The starting design was a helical minibinder of 68 residues, modelled against a largely helical surface of the DNA repair protein RadC from Acetobacter. The target sequence may represent a single domain of that protein.

Target: MRLRVEQKGASGLADYEILEMLLFPGVPRRDTKPQAKALINSFGSLSAVLEAPAAALKEAGVGPACVRLLALMPEIAEKLSTPQTTKRADIGKWDKLLTYCHTAFTGLPAGQLRVLFLDIKNHLLADEPVMDMPDKTTKACVADILKQALAHNASALVTVRLVSDGLSRAQQMQKDIPFVQALLKAAPLLALDVHDHLVMRNGQWLSFRTMGQDEW

Starting design: SREGARRIIAAVARLANRTGDPELKRLALRVAYRVARAAGEDPEDVKEVLRLLGPYPPEGDWDPDIFN

Structure prediction before any mutation:
């Protein structure tokens, strides 16, 4: 068994610590650190462990559930590191964002909630409605947004509320506070940056961040 | 780091949402929870986010063993 040579990986975790976390659910009631280090020694690297055939992992003592999880990690890593290659709208500047919203949301139903999903460079990945609102709770809306963000591999998002009939923009903003608070609490745990929540009517908008809301 | 941990959590949560295999879903959620706890995230905040992504399967309440 070779002593640990590298103490940290690119994200501040050593390779064996990453592997230890991946092994833990399949080895209950045991410290997985010795197994993780042994696998690194046997296969030569974390990458080699992740690329190993299922039979080799099984022979090294890895449980069947963990073998299946490890077999999918290279696909996950590829999806995390592969940028979108299609040309997408650049909405990283506010004037471009507002122009997009004016063009795209004119004529859409009042009261609708839209989400702009963005990559790490703030290019638009997708523009999606949140599920129909009449019967949806704040939790259901946040859950829908998080699921769509994962599906689009988003790094950031902007939410846009089209003001409901009978409300002012300020009234809509007040009504949306619990939703914004819930989204801001949940999104960071999935590495999602919520840039703003906009309330719009007829091409005019209010921003939560500009209006001095300290939710951020 | 907390940011690195959150990226791993997101990747594993994405796997949990894409797979049709109930055992893989459970494993992915256990991993996500353990990574978050190791990174110092509040356990109730983590559970709430993972519950928002569920139910995992079947429809209904969480399997209580996932957070063990």
């Amino acid at each position: 068994m070779r002593l640990r040579v590298e103490q940290k990986g690119a994200s501040g975790l050593a390779d064996y610590e990453i592997l230890e976390m991946l092994l833990f659910p399949g080895v209950p009631r045991r410290d997985t650190k010795p197994q993780a280090k042994a696998l690194i020694n046997s296969f030569g690297s974390l990458s080699a462990v992740l690329e190993a055939p299922a039979a080799a992992l099984k022979e090294a003592g890895v449980g069947p559930a963990c073998v299946r999880l490890l077999a999918l990690m290279p696909e996950i890593a590829e999806k995390l590191s592969t940028p979108q290659t299609t040309k997408r709208a650049d909405i990283g500047k506010w004037d471009k964002l507002l122009t997009y919203c004016h063009t795209a949301f004119t004529g859409l139903p009042a009261g609708q909630l839209r989400v702009l999903f963005l990559d790490i460079k703030n290019h638009l990945l997708a523009d999606e409605p949140v599920m129909d609102m009449p019967d949806k709770t704040t939790k259901a809306c946040v859950a829908d947004i998080l699921k769509q963000a994962l599906a689009h591999n988003a790094s950031a998002l902007v939410t846009v509320r089209l003001v409901s009939d009978g409300l002012s923009r300020a009234q809509q903003m007040q009504k949306d506070i619990p939703f914004v608070q819930a989204l801001l609490k949940a999104a960071p745990l999935l590495a999602l940056d919520v840039h703003d929540h906009l309330v719009m009517r007829n091409g005019q908008w209010l921003s939560f961040r500009t209006m001095g809301q300290d939710e951020w | 780091s907390r940011e690195g941990a959150r990226r791993i959590i997101a990747a594993v949560a994405r796997l949990a949402n894409r797979t049709g295999d109930p055992e893989l879903k459970r494993l992915a959620l256990r991993v996500a929870y353990r990574v978050a706890r190791a990174a110092g995230e509040d356990p109730e905040d983590v559970k709430e986010v993972l519950r928002l992504l569920g139910p995992y399967p079947p429809e209904g309440d969480w399997d209580p063993d996932i957070f063990n």

The binder's first helix lay across target Leu72, Ile76, Leu150 and Leu190, and its second reached the region around target Phe24. The third set nonpolar side chains against target Leu146, Leu189 and Leu190, flanked by salt bridges to target Lys139 and Lys185. All structures and effects on binding described here were computed rather than measured, and are best read as plausible estimates. Each round altered the incumbent, the best design up to that point.

Round 1 put asparagine in place of Arg14, in the binder's first helix, and serine in place of Glu41, in a loop. Predicted binding was greatly reduced. Arg14 had rested against target Leu150 and Asn153, hydrogen bonding to both, the former through its backbone, while Glu41 had leaned on target Leu189. The variant could not be placed reliably on the target. The shorter side chains may have fallen short of these partners, but their effects could not be separated.

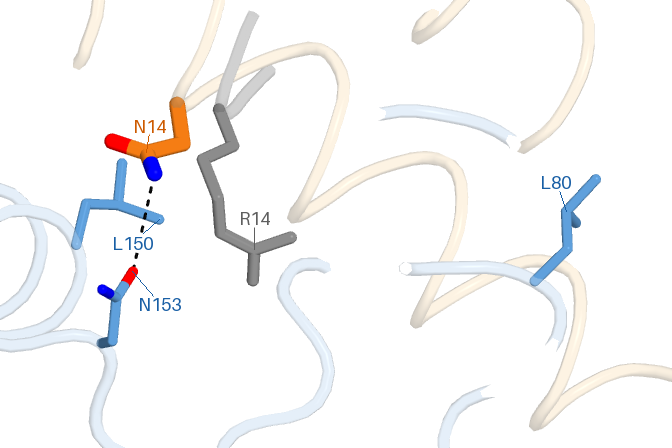
Asparagine (orange) in place of binder Arg14 (gray), with target Leu80, Leu150 and Asn153 in blue. Each close-up shows one of several predicted models, with close polar atoms joined by dashes; the description keeps to bonds found in a majority of the models.

Round 2 tried tyrosine in place of Leu53, in the binder's third helix, and this was predicted to diminish binding sharply. The leucine had nestled among target Leu146, Leu150 and Leu190, whereas the variant had no dependable binding position. A larger, rigid ring with a polar tip probably suited this cluster of leucines poorly.

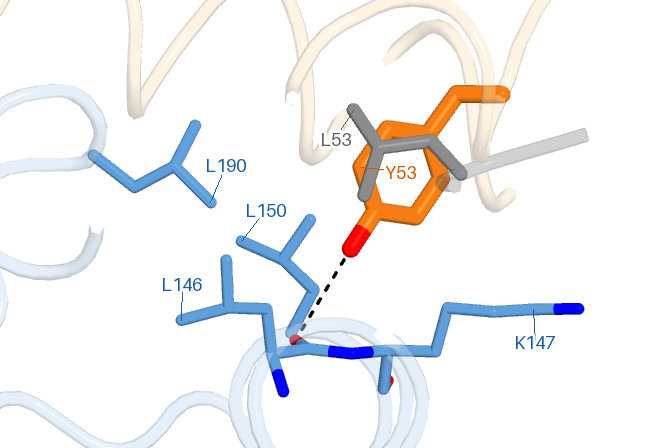
Tyrosine in place of binder Leu53, with target Leu146, Lys147, Leu150 and Leu190.

In round 3, the binder received isoleucine in place of Leu15 and tyrosine in place of Arg34, in its first and second helices. Predicted binding was essentially unchanged. Ile15 kept the contacts with target Leu72 and Ile76 and added Leu69, while position 34 moved from target Phe24 to Pro25. Binder Ala13 and Ile66 also reached target Leu150 and Phe24, respectively. The extra contacts brought no net advantage, and neither change was kept.

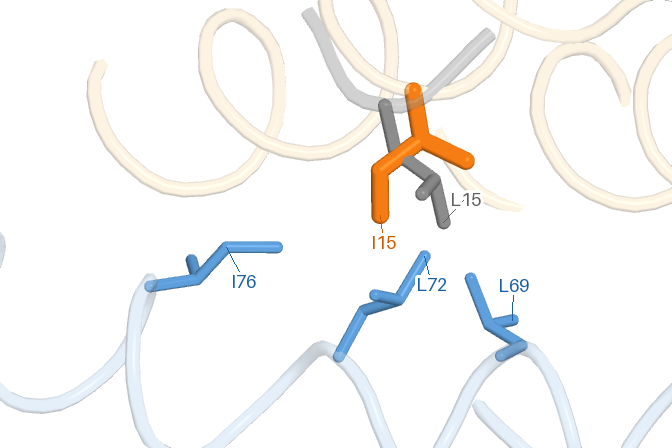
Isoleucine in place of binder Leu15, with target Leu69, Leu72 and Ile76.

With tyrosine in place of Arg6, early in the first helix, the design in round 4 was expected to be a far weaker binder. The arginine had lain along target Pro188, Leu189 and Ala191, and no credible complex emerged without it. A stiff aromatic ring may have been unable to follow that surface as the flexible arginine had.

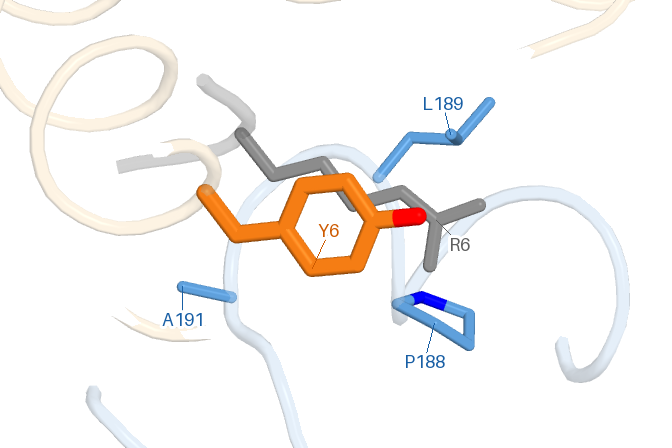
Tyrosine in place of binder Arg6, with target Pro188, Leu189 and Ala191.

Round 5 put leucine in place of the same Arg6 and was predicted to diminish binding severely. The binder's placement was again uncertain, although leucine might seem a natural partner for the nonpolar target residues Pro188, Leu189 and Ala191. Together, the two replacements suggested that arginine's reach or charge mattered more than hydrophobicity alone.

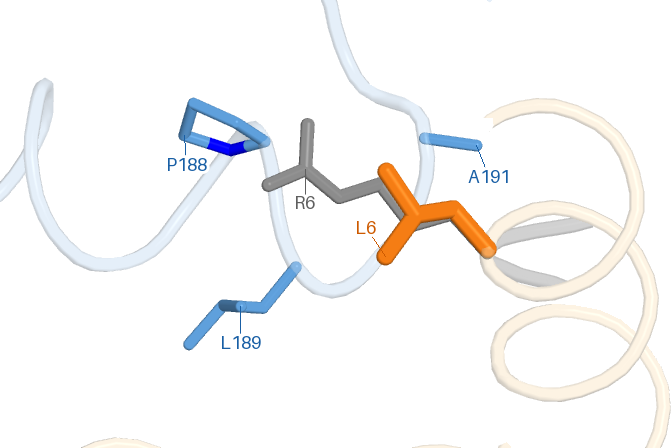
Leucine in place of binder Arg6, with target Pro188, Leu189 and Ala191.

Round 6 introduced leucine in place of Glu41, in the loop before the binder's third helix. Predicted binding was strongly reduced. The glutamate had contacted target Leu189, but offering that leucine a nonpolar partner left the binder without a well-defined position. The contact did not explain this result; the loop may have depended on a polar or acidic side chain.

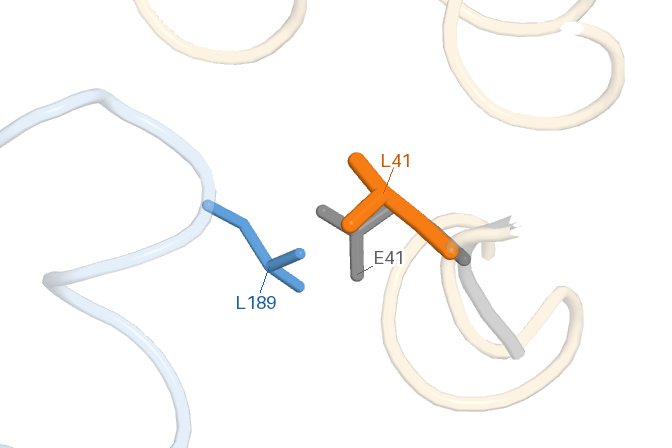
Leucine in place of binder Glu41, overlaid on the earlier design's pose beside target Leu189.

Methionine in place of Leu52, in the binder's third helix, was predicted to boost binding in round 7. The leucine had touched target Lys139 and Ala143, whereas the methionine lay against Val142 and Ala143. Its longer, unbranched side chain probably reached further along this target helix while remaining nonpolar. This variant replaced the starting design as the incumbent.

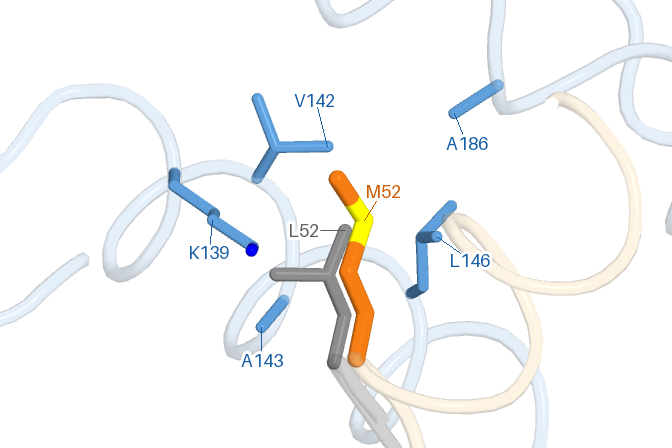
Methionine in place of binder Leu52, with target Lys139, Val142, Ala143, Leu146 and Ala186.

Round 8 added glutamine in place of Asn17, in the binder's first helix, and predicted binding was improved. The asparagine had only grazed target Lys147, Leu150 and Ala151. Glutamine, longer by one methylene group, settled against Leu150, which may have outweighed the loss of the hydrogen bond from binder Arg14 to target Asn153. Gln17 was carried forward with Met52.

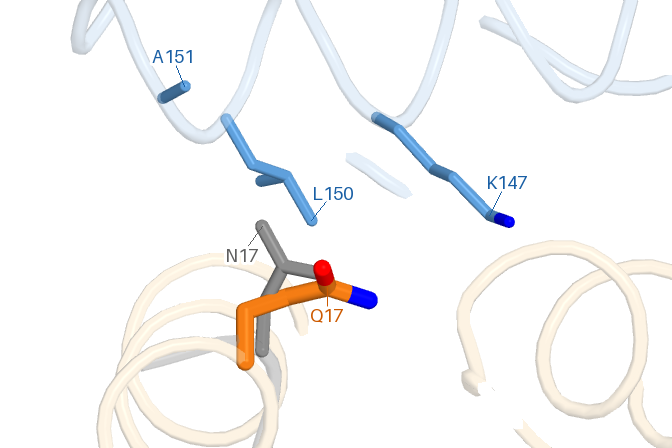
Glutamine in place of binder Asn17, with target Lys147, Leu150 and Ala151.

In round 9, valine in place of Ile66, in the binder's fourth helix, left predicted binding about the same. Neither side chain engaged the target consistently, so removing a methyl group presumably mattered little. Elsewhere, binder Val12 lost its contact with target Met73. The incumbent was retained.

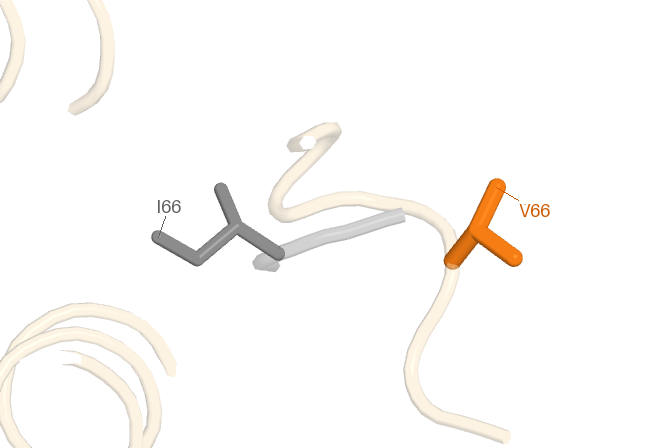
Valine in place of binder Ile66, with the old binder overlaid on the new pose and no target residue close enough to draw.

Round 10 tested proline in place of Gly20, in the loop after the binder's first helix. Predicted binding was effectively unchanged. Proline restricts a backbone that glycine leaves flexible, but neither residue made lasting contact with the target, and the change was set aside.

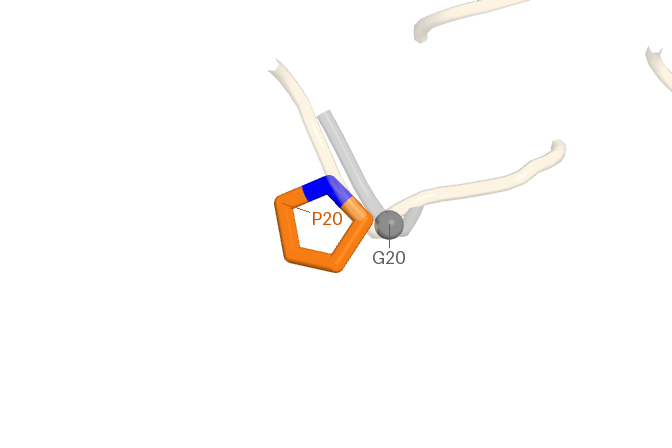
Proline in place of binder Gly20, with no target residue near enough to show.

Round 11 combined proline in place of Gly20 with glutamate in place of Asp63, in the fourth helix, and the result was expected to be a stronger binder. Neither position held on to the target before or after, so the contacts offered no explanation. Because proline alone had been neutral, the gain appeared to require Glu63, either by itself or together with Pro20. Both changes joined the incumbent.

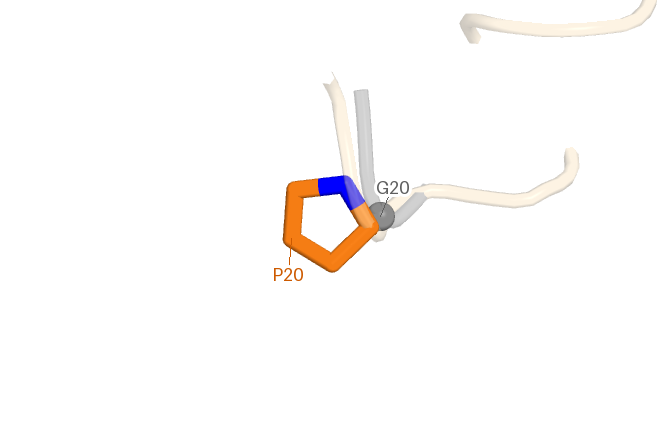
Proline in place of binder Gly20, shown without target residues because none lay close by.

Round 12 put phenylalanine in place of Ala36, in the binder's second helix, and predicted binding was greatly reduced. The ring pressed against target Leu189, which the alanine had merely brushed, and binder Arg14 regained its hydrogen bond to target Asn153. However, target Lys147 lost both its contact with binder Leu53 and its hydrogen bond with the backbone of binder Gly54. The added bulk may have pushed the end of the third helix away.

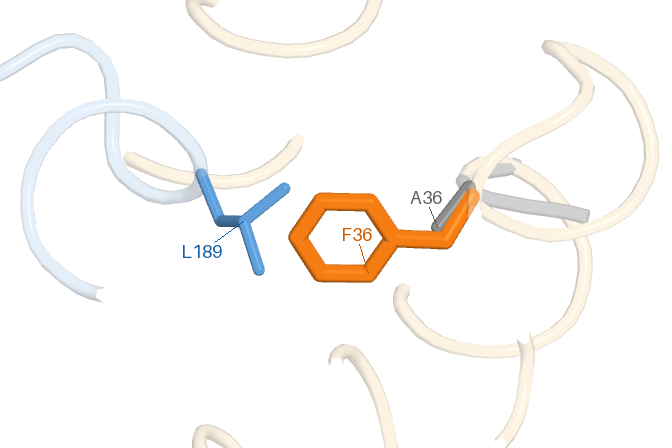
Phenylalanine in place of binder Ala36 near target Leu189, with the old binder overlaid on the new pose.

Lysine in place of the binder's loop residue Glu41, in round 13, was predicted to diminish binding substantially. The lysine scarcely reached target Leu189, on which the glutamate had rested. Binder Arg6 also parted from that leucine, and binder Leu53 from target Lys147. Leucine, lysine and serine (the last in a paired change) had all fared badly here, suggesting that negative charge mattered, although Glu41 showed no salt bridge to the target.

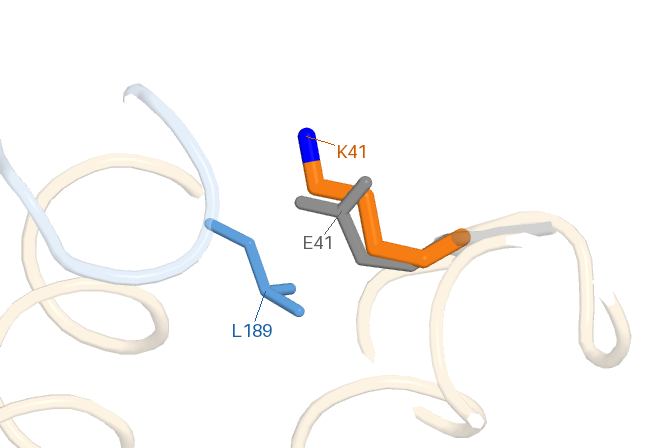
Lysine in place of binder Glu41 near target Leu189, with the old binder overlaid on the new pose.

Round 14 used aspartate in place of Glu3, at the start of the binder's first helix, and predicted binding was practically unchanged. A glancing contact with target Thr86 gave way to an equally faint one with Gln84, and binder Leu24 lost touch with target Leu72. This peripheral position seemed to accept either acid, and the incumbent stood.

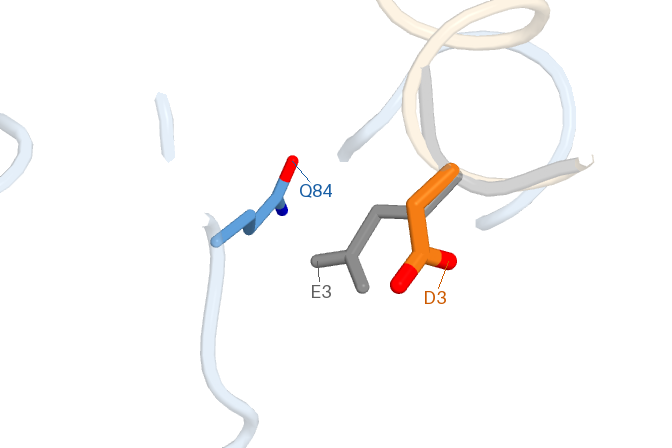
Aspartate in place of binder Glu3 near target Gln84, with the old binder overlaid on the new pose.

Round 15 paired threonine in place of Ile9, in the first helix, with tyrosine in place of Leu53, in the third. The variant was expected to be a much weaker binder. Ile9 had sat against target Leu189, whereas threonine only skimmed Leu189 and Leu190. Tyr53 kept the contacts with target Lys147, Leu150 and Leu190, but exchanged packing against Leu146 for a hydrogen bond to its backbone.

The binder also shifted. Its Arg14 and Gln17 gained hydrogen bonds to target Asn153 and the Lys147 backbone, its Met52 moved from target Val142 to Leu146, and its Val12 and Leu24 left target Met73 and Leu72. The new hydrogen bonds apparently did not make up for the disturbed nonpolar fit. Tyrosine alone had been damaging in round 2, but threonine's share remained unknown.

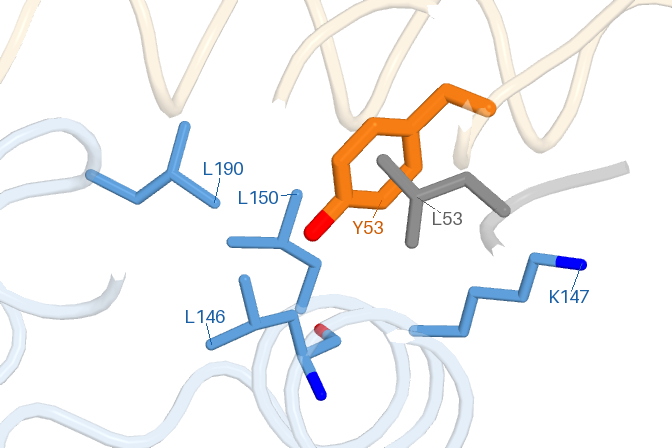
Tyrosine in place of binder Leu53, among target Leu146, Lys147, Leu150 and Leu190.

In round 16, serine in place of Val49, in the binder's third helix, was predicted to diminish binding drastically. The valine had fitted against target Ala186, Leu189 and Leu190, and the variant yielded no trustworthy arrangement of the two proteins. A small polar side chain probably left this hydrophobic patch poorly covered.

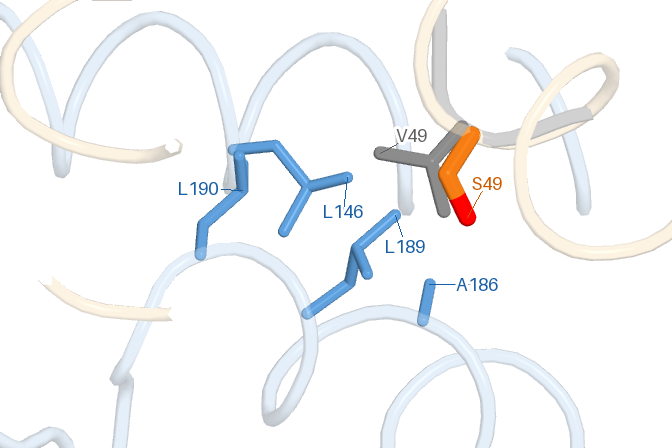
Serine in place of binder Val49, overlaid on the earlier design's pose with target Leu146, Ala186, Leu189 and Leu190.

Round 17 put phenylalanine in place of Leu27, in the binder's second helix. Predicted binding was roughly unchanged. In the incumbent, the leucine no longer met the target consistently, whereas the ring reached target Pro25, Ala65, Cys66 and Leu69. Covering this patch seemed to add little, and the change was not adopted.

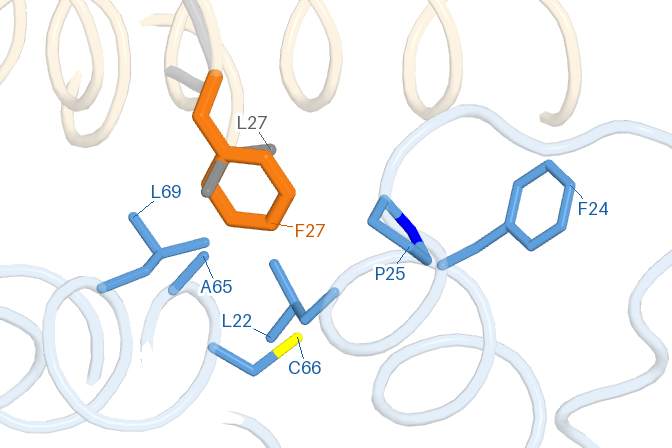
Phenylalanine in place of binder Leu27 near target Pro25, Ala65, Cys66 and Leu69, with the old binder overlaid on the new pose.

The best design overall was the incumbent from round 11, which carried Gln17, Pro20, Met52 and Glu63. Its interface was predicted with confidence, and it was expected to be a far stronger binder than the starting design.

Final design: SREGARRIIAAVARLAQRTPDPELKRLALRVAYRVARAAGEDPEDVKEVLRMLGPYPPEGDWEPDIFN

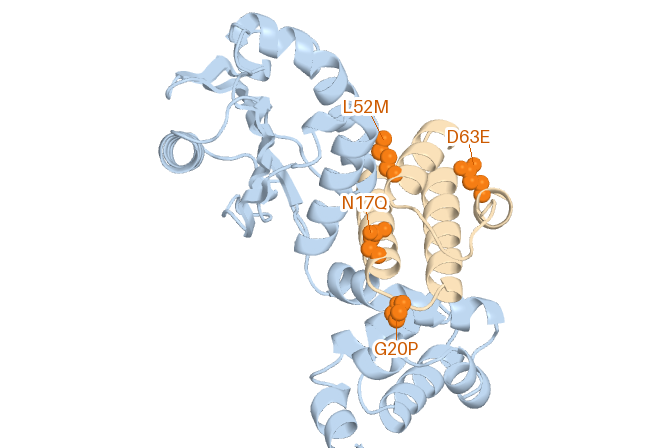
The final complex, with the target in pale blue, the binder in pale orange and the side chains that differ from the start as orange spheres.

Overall, the predictions favored a binder whose first and third helices covered target Leu146, Leu150, Leu189 and Leu190 with closely fitting aliphatic side chains, notably binder Val49 and Leu53. Beside that core, they favored a flexible methionine at binder position 52, glutamine over asparagine at 17, arginine at 6 and glutamate at 41. Polar contacts bordered the final modelled interface: binder Arg14 and Arg18 paired with target Glu75, binder Asp45 and Glu48 with target Lys185 and Lys139, and the backbone of binder Gly54 with target Lys147. Away from the interface, the binder's Glu63 was favored in combination with Pro20, for reasons that remained unclear.

The predictions disfavored aromatic bulk at binder positions 36 and 53, a small polar residue at 49, leucine or tyrosine at 6, and loss of the acid at 41. Extra contacts around target Pro25 and Leu69 brought no evident gain. What they rewarded at the interface was a modest extension of reach at binder positions 17 and 52, with the nonpolar core and its charged neighbors preserved.